Target, aspartate racemase: MIGILGGMGTQAGLDFCNKLAMLNRGKSDQEYPLFMLYNKSNIPGRPESIGVQTKSLSTIPRNSKNTKKYNRVLKSLLDGCKSLEKSGCKFIVIPCNTAHYWYEDLRKKIKIPIINMPKEVFIQTKKSCKKNSKIGLLATEGTLKTEIYDKIFKKDYVLIKPLSNLQTSSVNKTIKHVKMGNIKLAEKTIKPAIKYLIKQKCKKIILGCTEIPIAIFAYKSLQNAKVSKLYLDPNLILANSCMAKYKK

Starting design, a 70-residue minibinder: MERREFRIRRRDGGIPRFVLIFDRRRRRFRLTIEAFSPRGRTRFIIIFETDDFRQLLFDFLLYYRIFILR

The predicted pose of the binder on its target:
Amino acid sequence: MIGILGGMGTQAGLDFCNKLAMLNRGKSDQEYPLFMLYNKSNIPGRPESIGVQTKSLSTIPRNSKNTKKYNRVLKSLLDGCKSLEKSGCKFIVIPCNTAHYWYEDLRKKIKIPIINMPKEVFIQTKKSCKKNSKIGLLATEGTLKTEIYDKIFKKDYVLIKPLSNLQTSSVNKTIKHVKMGNIKLAEKTIKPAIKYLIKQKCKKIILGCTEIPIAIFAYKSLQNAKVSKLYLDPNLILANSCMAKYKK
Amino acid sequence: MERREFRIRRRDGGIPRFVLIFDRRRRRFRLTIEAFSPRGRTRFIIIFETDDFRQLLFDFLLYYRIFILR
């Protein structure tokens, strides 16, 4: 059984389940894998646990309020992962980019494997992009502050992020619109950030917040191969990696 | 603790089972959704758990839009 830890937000976890179901469409009952989504909506806010820190949690004194906020999120993530482990899951996926800031601490305390989504995105990037290529990154400010993609990509690629004004007016507002259900407005609002990254000659664009693929593909099928060639969709990449691991 | 169970027919003919549990003392609200194949095998287990009932309703409505209304 494949364990899925969701609730960060709910829409991101359900998007992952939908993509996983689409990859298994038309399979027989014997070939269809068994999945469990544990949607834990009470996990403390990840941006609040990171946004108090100006660089990384490793630079913060252990006895600070920031260390306590980090541990509150870690404890809640561990509870979710342990529940999936106790339910007989063979491995865990976490369809939340920012939650991978806690990946190493989770991996140490959970006996079954946890797939590292940012690492899977890097592996996929290597298949199609030569070293030193420009790779765009669209993400929450929280994810950007964690440097989870930067730490993995920095030796092989040049990560290009939107300018500060585009981060606020395009990326942040798009994420808010998706969370509020304003998907038509979200599609329009993300376009300036995408145009900027294309102008910067990015070979690929990481959709580093699960709401962003929802905005981009709301009224266009994921079956549009030309549009999909530009984007690295972490939830879709994670779903493919999940199926490869399930099949062995 | 209160427990309620219901089913909703999907467009693909599936009839997922919904189990709703309210633990008001611990303020824990849980919706378990078991989606079955046409032959009655469980394919997905989805557990929404929160300490906020409005969040549980939001989670269910998102599930409903994505998996029931499609």

The site is a target β-strand, Phe35 to Lys40, together with the neighbouring helix that carries Thr10, Leu14 and Asn18. The binder's fourth strand pairs with that strand through the backbones of Ile45, Ile47 and Glu49. The binder's helix places Leu62, Ile66 and Phe67 against the target helix, while its Asp59 and terminal Arg70 add hydrogen bonds.

All structures and binding outcomes here are computed, and nothing has been measured. Each round mutates the parent sequence, meaning the best design so far, and only improvements carry forward.

## Round 1: I66M

Swapped into the parent sequence, I66M boosts predicted binding. On the binder's helix, Ile66 rests against target Leu14 and Asn18. Met66 keeps only Leu14, and binder Tyr63 now reaches that leucine too. A flexible, unbranched side chain may let the helix settle better around this hydrophobic spot. I66M joins the parent sequence.

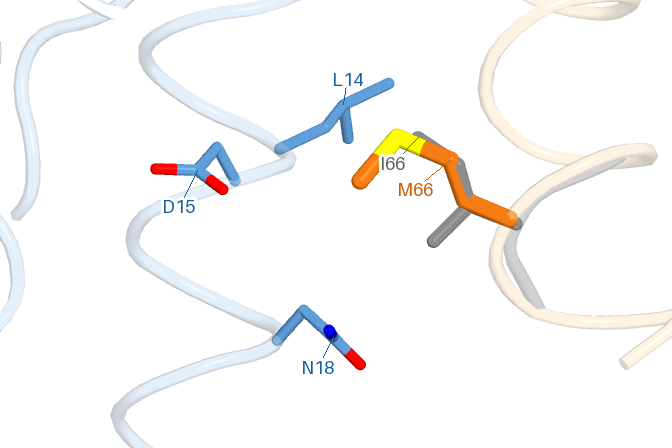
I66M beside target Leu14, Asp15 and Asn18, with the old side chain in gray, the new one in orange and target residues in blue. Each close-up shows one of several predicted models, with close polar atoms joined by dashes; the text goes by what most predictions agree on, which may be fewer bonds.

## Round 2: M66L

Put simply, M66L is predicted to make this binder stick less tightly. Leu66 retains the contact with target Leu14 and adds one with target Tyr219. Since leucine and methionine are both hydrophobic and similar in size, shape is the likely difference, with the branched side chain fitting less comfortably. Met66 stays.

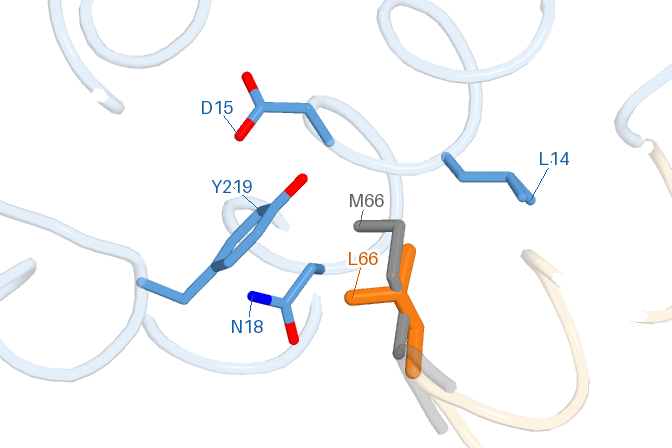
M66L with target Leu14, Asp15, Asn18 and Tyr219.

## Round 3: T50L

Per the model, T50L probably impairs recognition of the target. Thr50, on the binder's pairing strand, only grazes target Ser41. Leucine presses against that serine, but binder Glu49 loses its backbone hydrogen bond to it and binder Gln55 loses touch with it as well. The bulkier side chain seems to displace more useful interactions.

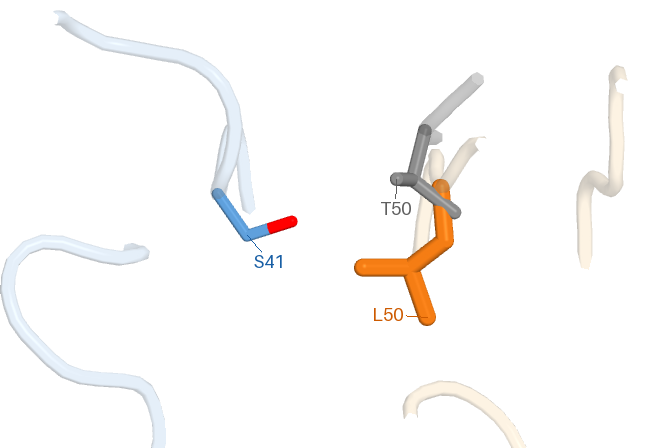
T50L next to target Ser41.

## Round 4: R43Y

Introducing R43Y into the parent sequence weakens predicted binding. Arg43, at the other end of the binder's pairing strand, lies against target Tyr32 and forms a backbone hydrogen bond with target Phe35. Tyrosine gives up both and merely brushes target Leu34 and Phe35, which suggests a fraying strand pair. Binder Tyr63 also comes away from target Leu14.

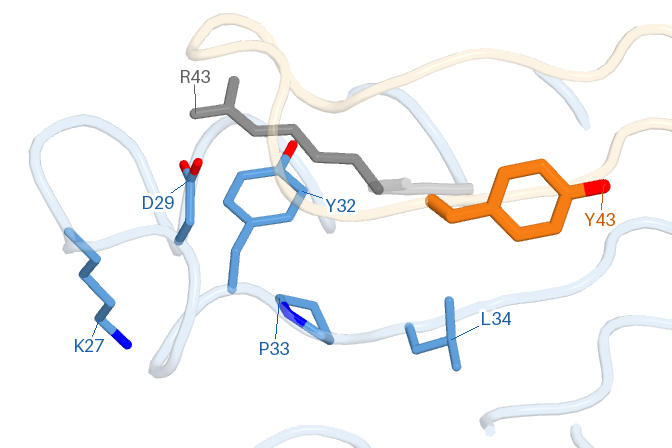
R43Y among target Lys27, Asp29, Tyr32, Pro33 and Leu34.

## Round 5: Y63S

In short, Y63S is expected to make the binder hold on much less tightly. Serine at this helix position still touches target Leu14, as tyrosine does, but binder Phe48 loses its own contact with that leucine. The large ring may help organize the hydrophobic cluster where the binder's helix and strand meet the target.

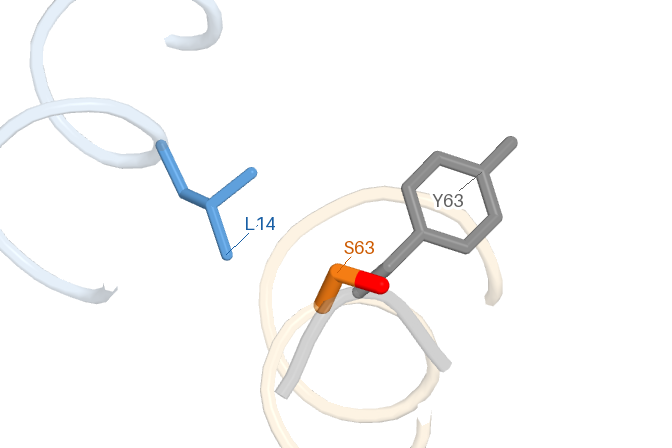
Y63S beside target Leu14.

## Round 6: R39G

According to the model, R39G probably enhances recognition of the target. This binder loop position only skims target Asp29, whether it holds arginine or glycine. The gains appear along the strand, where binder Phe44 picks up target Cys17 and binder Ile45 picks up target Leu34. Glycine's backbone freedom may help the strand seat more closely. The parent sequence now carries R39G/I66M.

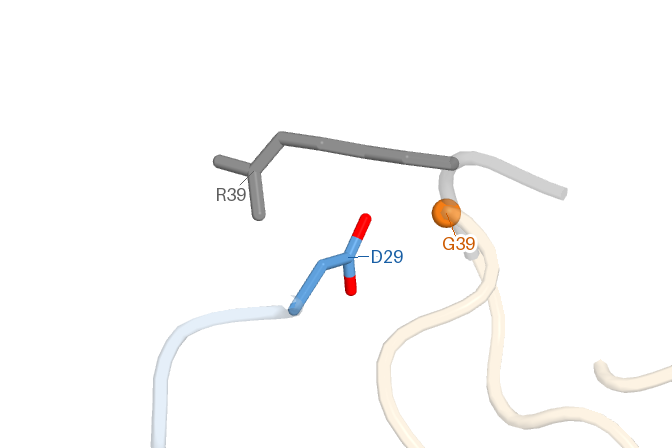
R39G near target Asp29.

## Round 7: R70H

Placed in the parent sequence, R70H impairs modelled binding. Arg70, the binder's last residue, hydrogen-bonds to target Asn18, whereas histidine finds no lasting partner on the target. The shorter side chain presumably cannot span the gap.

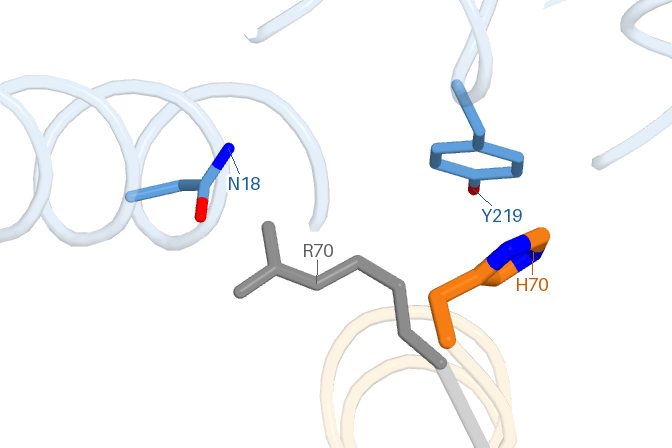
R70H with target Asn18 and Tyr219.

## Round 8: Y63F

Put plainly, Y63F loosens the binder's predicted grip a great deal. Only a hydroxyl is removed, yet the ring slips to marginal contact with target Leu14. Binder Arg43 loses its backbone bond to target Phe35, and the contacts gained in round 6 disappear. Since serine also fares badly, the position seems to need ring and hydroxyl together, although the contacts show no target partner for the hydroxyl.

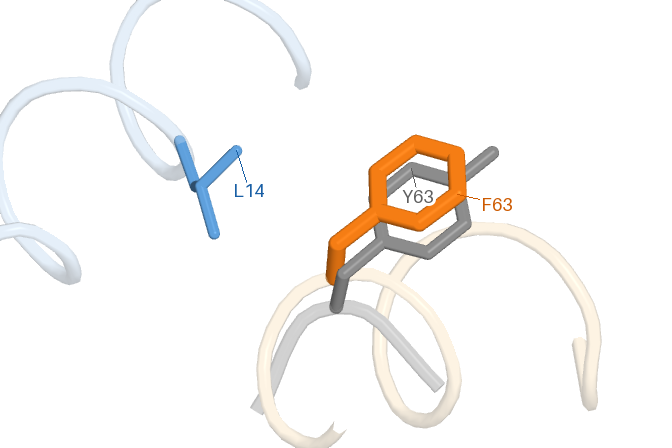
Y63F beside target Leu14.

## Round 9: R43P

The model suggests that R43P impairs recognition of the target. In the current parent sequence, Arg43 leans on target Leu34 and pairs with the backbone of target Phe35. Proline preserves the packing but loses the hydrogen bond, perhaps because its ring restricts the strand's geometry. Tyrosine loses the same bond, pointing to a shared cause.

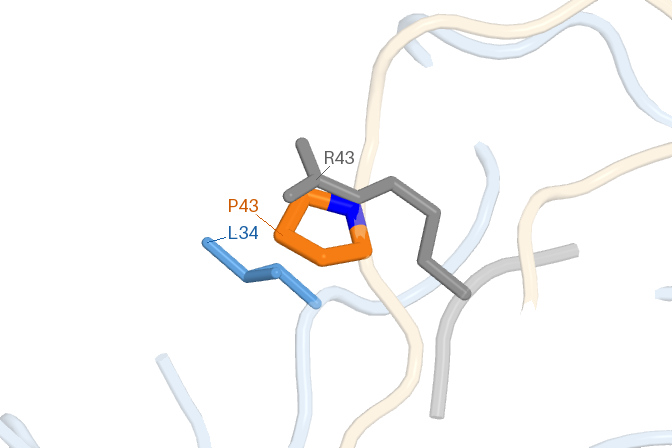
R43P next to target Leu34.

## Round 10: I47F

Swapped into the parent sequence, I47F sharply reduces predicted binding. At the centre of the pairing strand, either residue contacts target Met36 and Tyr38 and bonds to the backbones of target Leu37 and Asn39. However, binder Phe44 loses target Cys17 and binder Ile45 loses target Leu34. Replacing a compact, β-branched residue with a ring may nudge the strand out of its best position. A new hydrogen bond from binder Thr42 to the backbone of target Asp29 does not compensate.

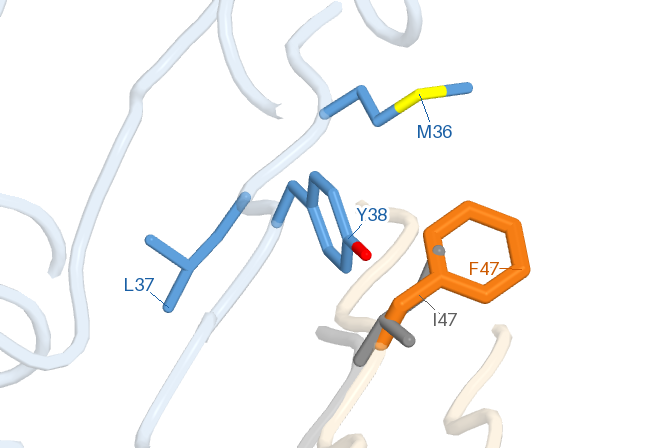
I47F against target Met36, Leu37 and Tyr38.

## Round 11: E49F

Simply put, E49F is predicted to make the binder stick far less tightly. On the pairing strand, Glu49 both lies against target Tyr38 and hydrogen-bonds to it. Phenylalanine keeps that packing and the backbone bonds to target Asn39 and Ser41, but cannot supply the side-chain hydrogen bond, which plausibly contributes to the drop. The round 6 contacts also go, although binder Gly39 gains a backbone hydrogen bond to target Asp29.

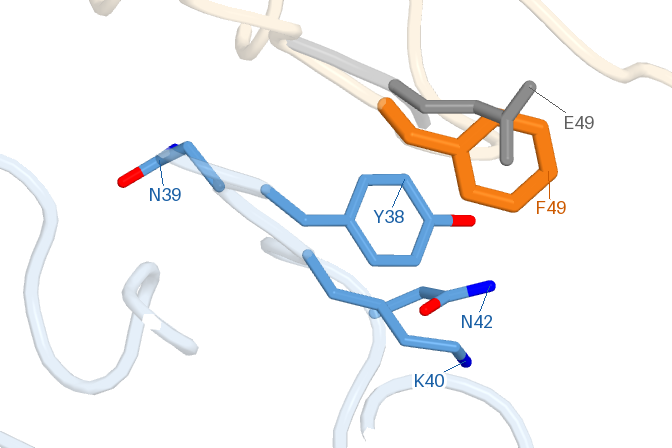
E49F with target Tyr38, Asn39, Lys40 and Asn42.

## Round 12: Q55R

Per the model, Q55R probably leaves recognition of the target about the same. Arginine at this helix position sits against target Ser41, as glutamine does. Binder Asp59 loses its hydrogen bond to that serine, apparently at little net cost. With no clear gain, the parent sequence keeps Gln55.

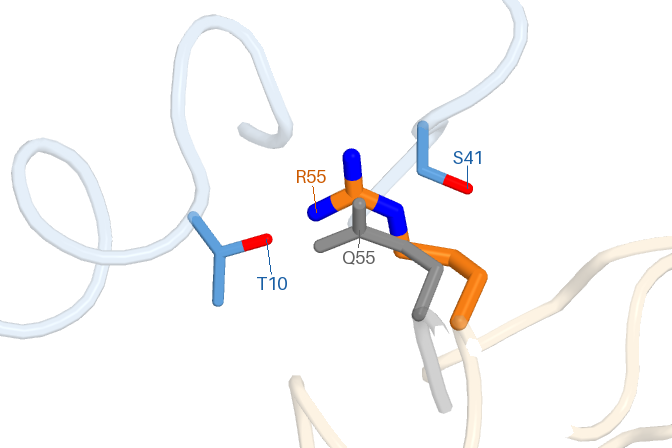
Q55R near target Thr10 and Ser41.

## Round 13: E49H

Introduced into the parent sequence, E49H greatly weakens computed binding. Histidine reproduces glutamate's contacts, including a hydrogen bond to target Tyr38, so that bond alone cannot explain the preference. Further along the strand, binder Arg43 unpairs from target Phe35 and the round 6 contacts vanish. Both replacements at position 49 remove a negative charge and add a ring, and either feature could be responsible.

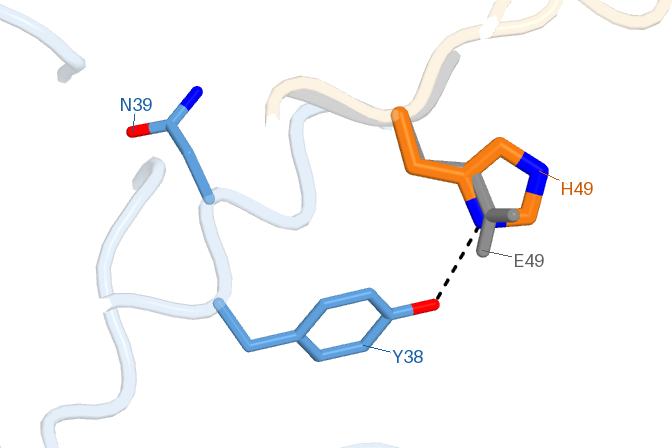
E49H beside target Tyr38 and Asn39.

## Round 14: M66R

In short, M66R is expected to make the binder much less sticky toward its target. Arginine forms a salt bridge with target Asp15 and meets target Tyr219, but abandons methionine's contact with target Leu14. An ion pair that must compete with water is probably poor payment for lost hydrophobic packing.

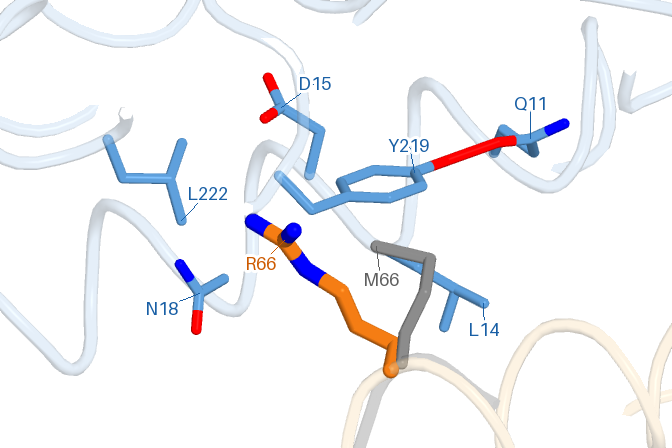
M66R among target Gln11, Leu14, Asp15, Asn18, Tyr219 and Leu222.

## Round 15: M66F

By the model's account, M66F probably impairs recognition severely. Phenylalanine keeps target Leu14 and adds target Asp15, Asn18 and Tyr219, so a broader footprint is no guarantee of improvement. The rigid ring may crowd the site or cover polar groups without satisfying them. Leucine, arginine and phenylalanine all reach target Tyr219, and all trail methionine.

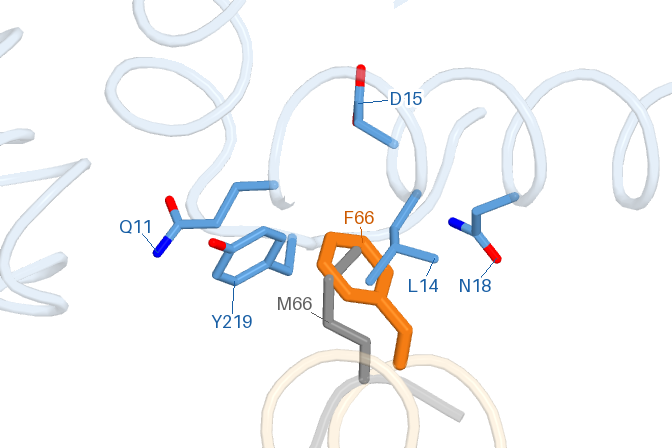
M66F among target Gln11, Leu14, Asp15, Asn18 and Tyr219.

## Round 16: D59L

Placed in the parent sequence, D59L drastically impairs predicted binding. From the binder's helix, Asp59 hydrogen-bonds to target Thr10, Asn39 and Ser41, linking the helical and strand sides of the site. Leucine's side chain can make none of these bonds. The variant cannot be placed reliably on the target, so loss of this network is an inferred explanation.

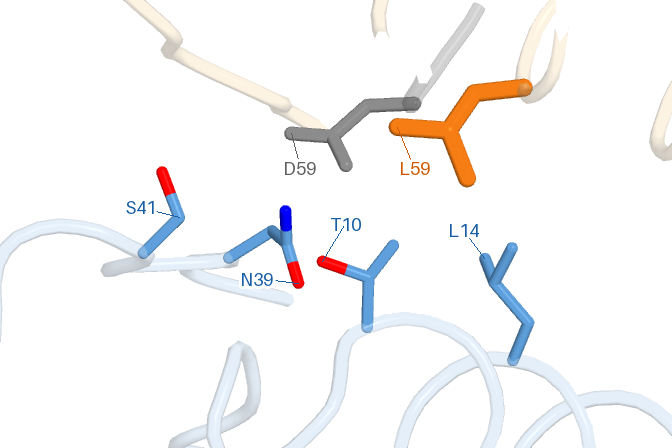
D59L with target Thr10, Leu14, Asn39 and Ser41.

## Round 17: I47P

Put simply, I47P is predicted to leave the binder with a far weaker hold, and no trustworthy bound arrangement emerges. Binder Ile47 normally pairs with the backbones of target Leu37 and Asn39. Proline lacks an amide hydrogen and distorts β-strands, so it likely breaks the pairing at its centre.

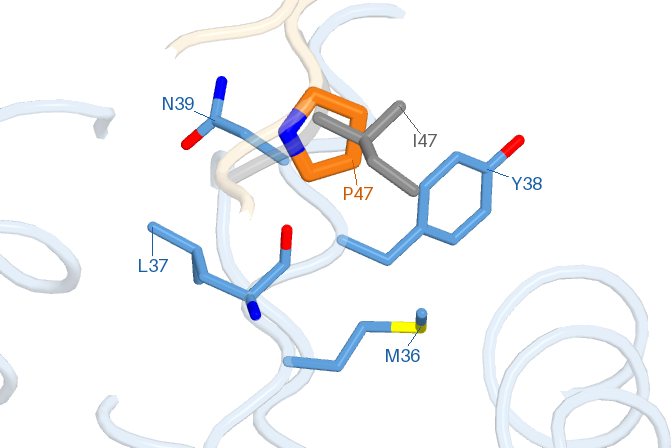
I47P, overlaid on the parent sequence's pose, with target Met36, Leu37, Tyr38 and Asn39.

## Round 18: I45Y

Per the model, I45Y probably does great harm to recognition of the target. Like isoleucine at this strand position, tyrosine contacts target Leu34 and Met36 and bonds to the backbones of target Phe35 and Leu37. The only loss is between binder Phe44 and target Cys17. The result echoes I47F, but the contacts do not explain its size.

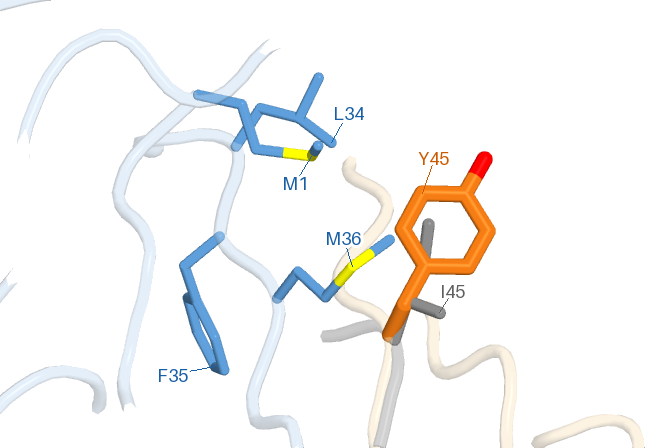
I45Y with target Met1, Leu34, Phe35 and Met36.

## The final design and what the target wants

The best design is R39G/I66M, predicted to bind far better than the starting sequence: MERREFRIRRRDGGIPRFVLIFDRRRRRFRLTIEAFSPGGRTRFIIIFETDDFRQLLFDFLLYYRMFILR

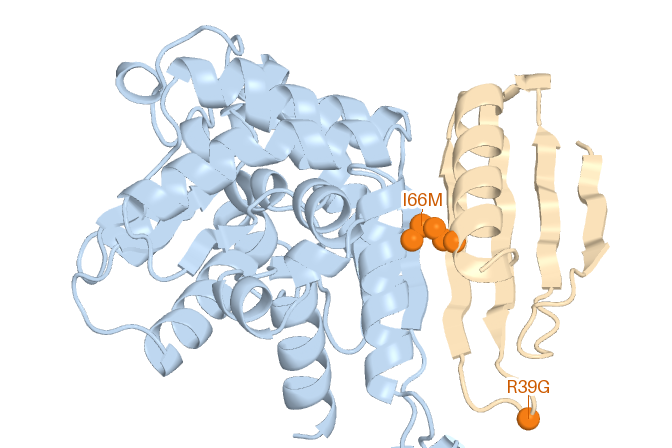
The final complex, with the target in pale blue, the binder in pale orange and the changes from R39G/I66M as orange spheres.

The predictions favor a binder strand that pairs without interruption along target Phe35 to Ser41, using binder positions 43, 45, 47 and 49. Isoleucine is preferred over the aromatics tried at 45 and 47, arginine over tyrosine or proline at 43, and glutamate over phenylalanine or histidine at 49, facing target Tyr38. Glycine at binder position 39 helps, possibly by letting this strand settle.

On the helical side, they favor a hydrophobic cluster around target Leu14, built from binder Phe48, Leu62, Tyr63, Met66 and Phe67. Of these, only 63 and 66 are varied here, and they prefer an intact tyrosine and a slender, flexible methionine. Polar anchors flank the cluster: binder Asp59 for target Thr10, Asn39 and Ser41, and the long binder Arg70 for target Asn18. Binder position 55 accepts glutamine or arginine.

The predictions argue against proline or added bulk at the tested positions of the pairing strand, leucine in place of Asp59, and branched, aromatic or positively charged residues at 66. They also favor preserving the existing fit over collecting new contacts, so check what each mutation costs across the rest of the interface.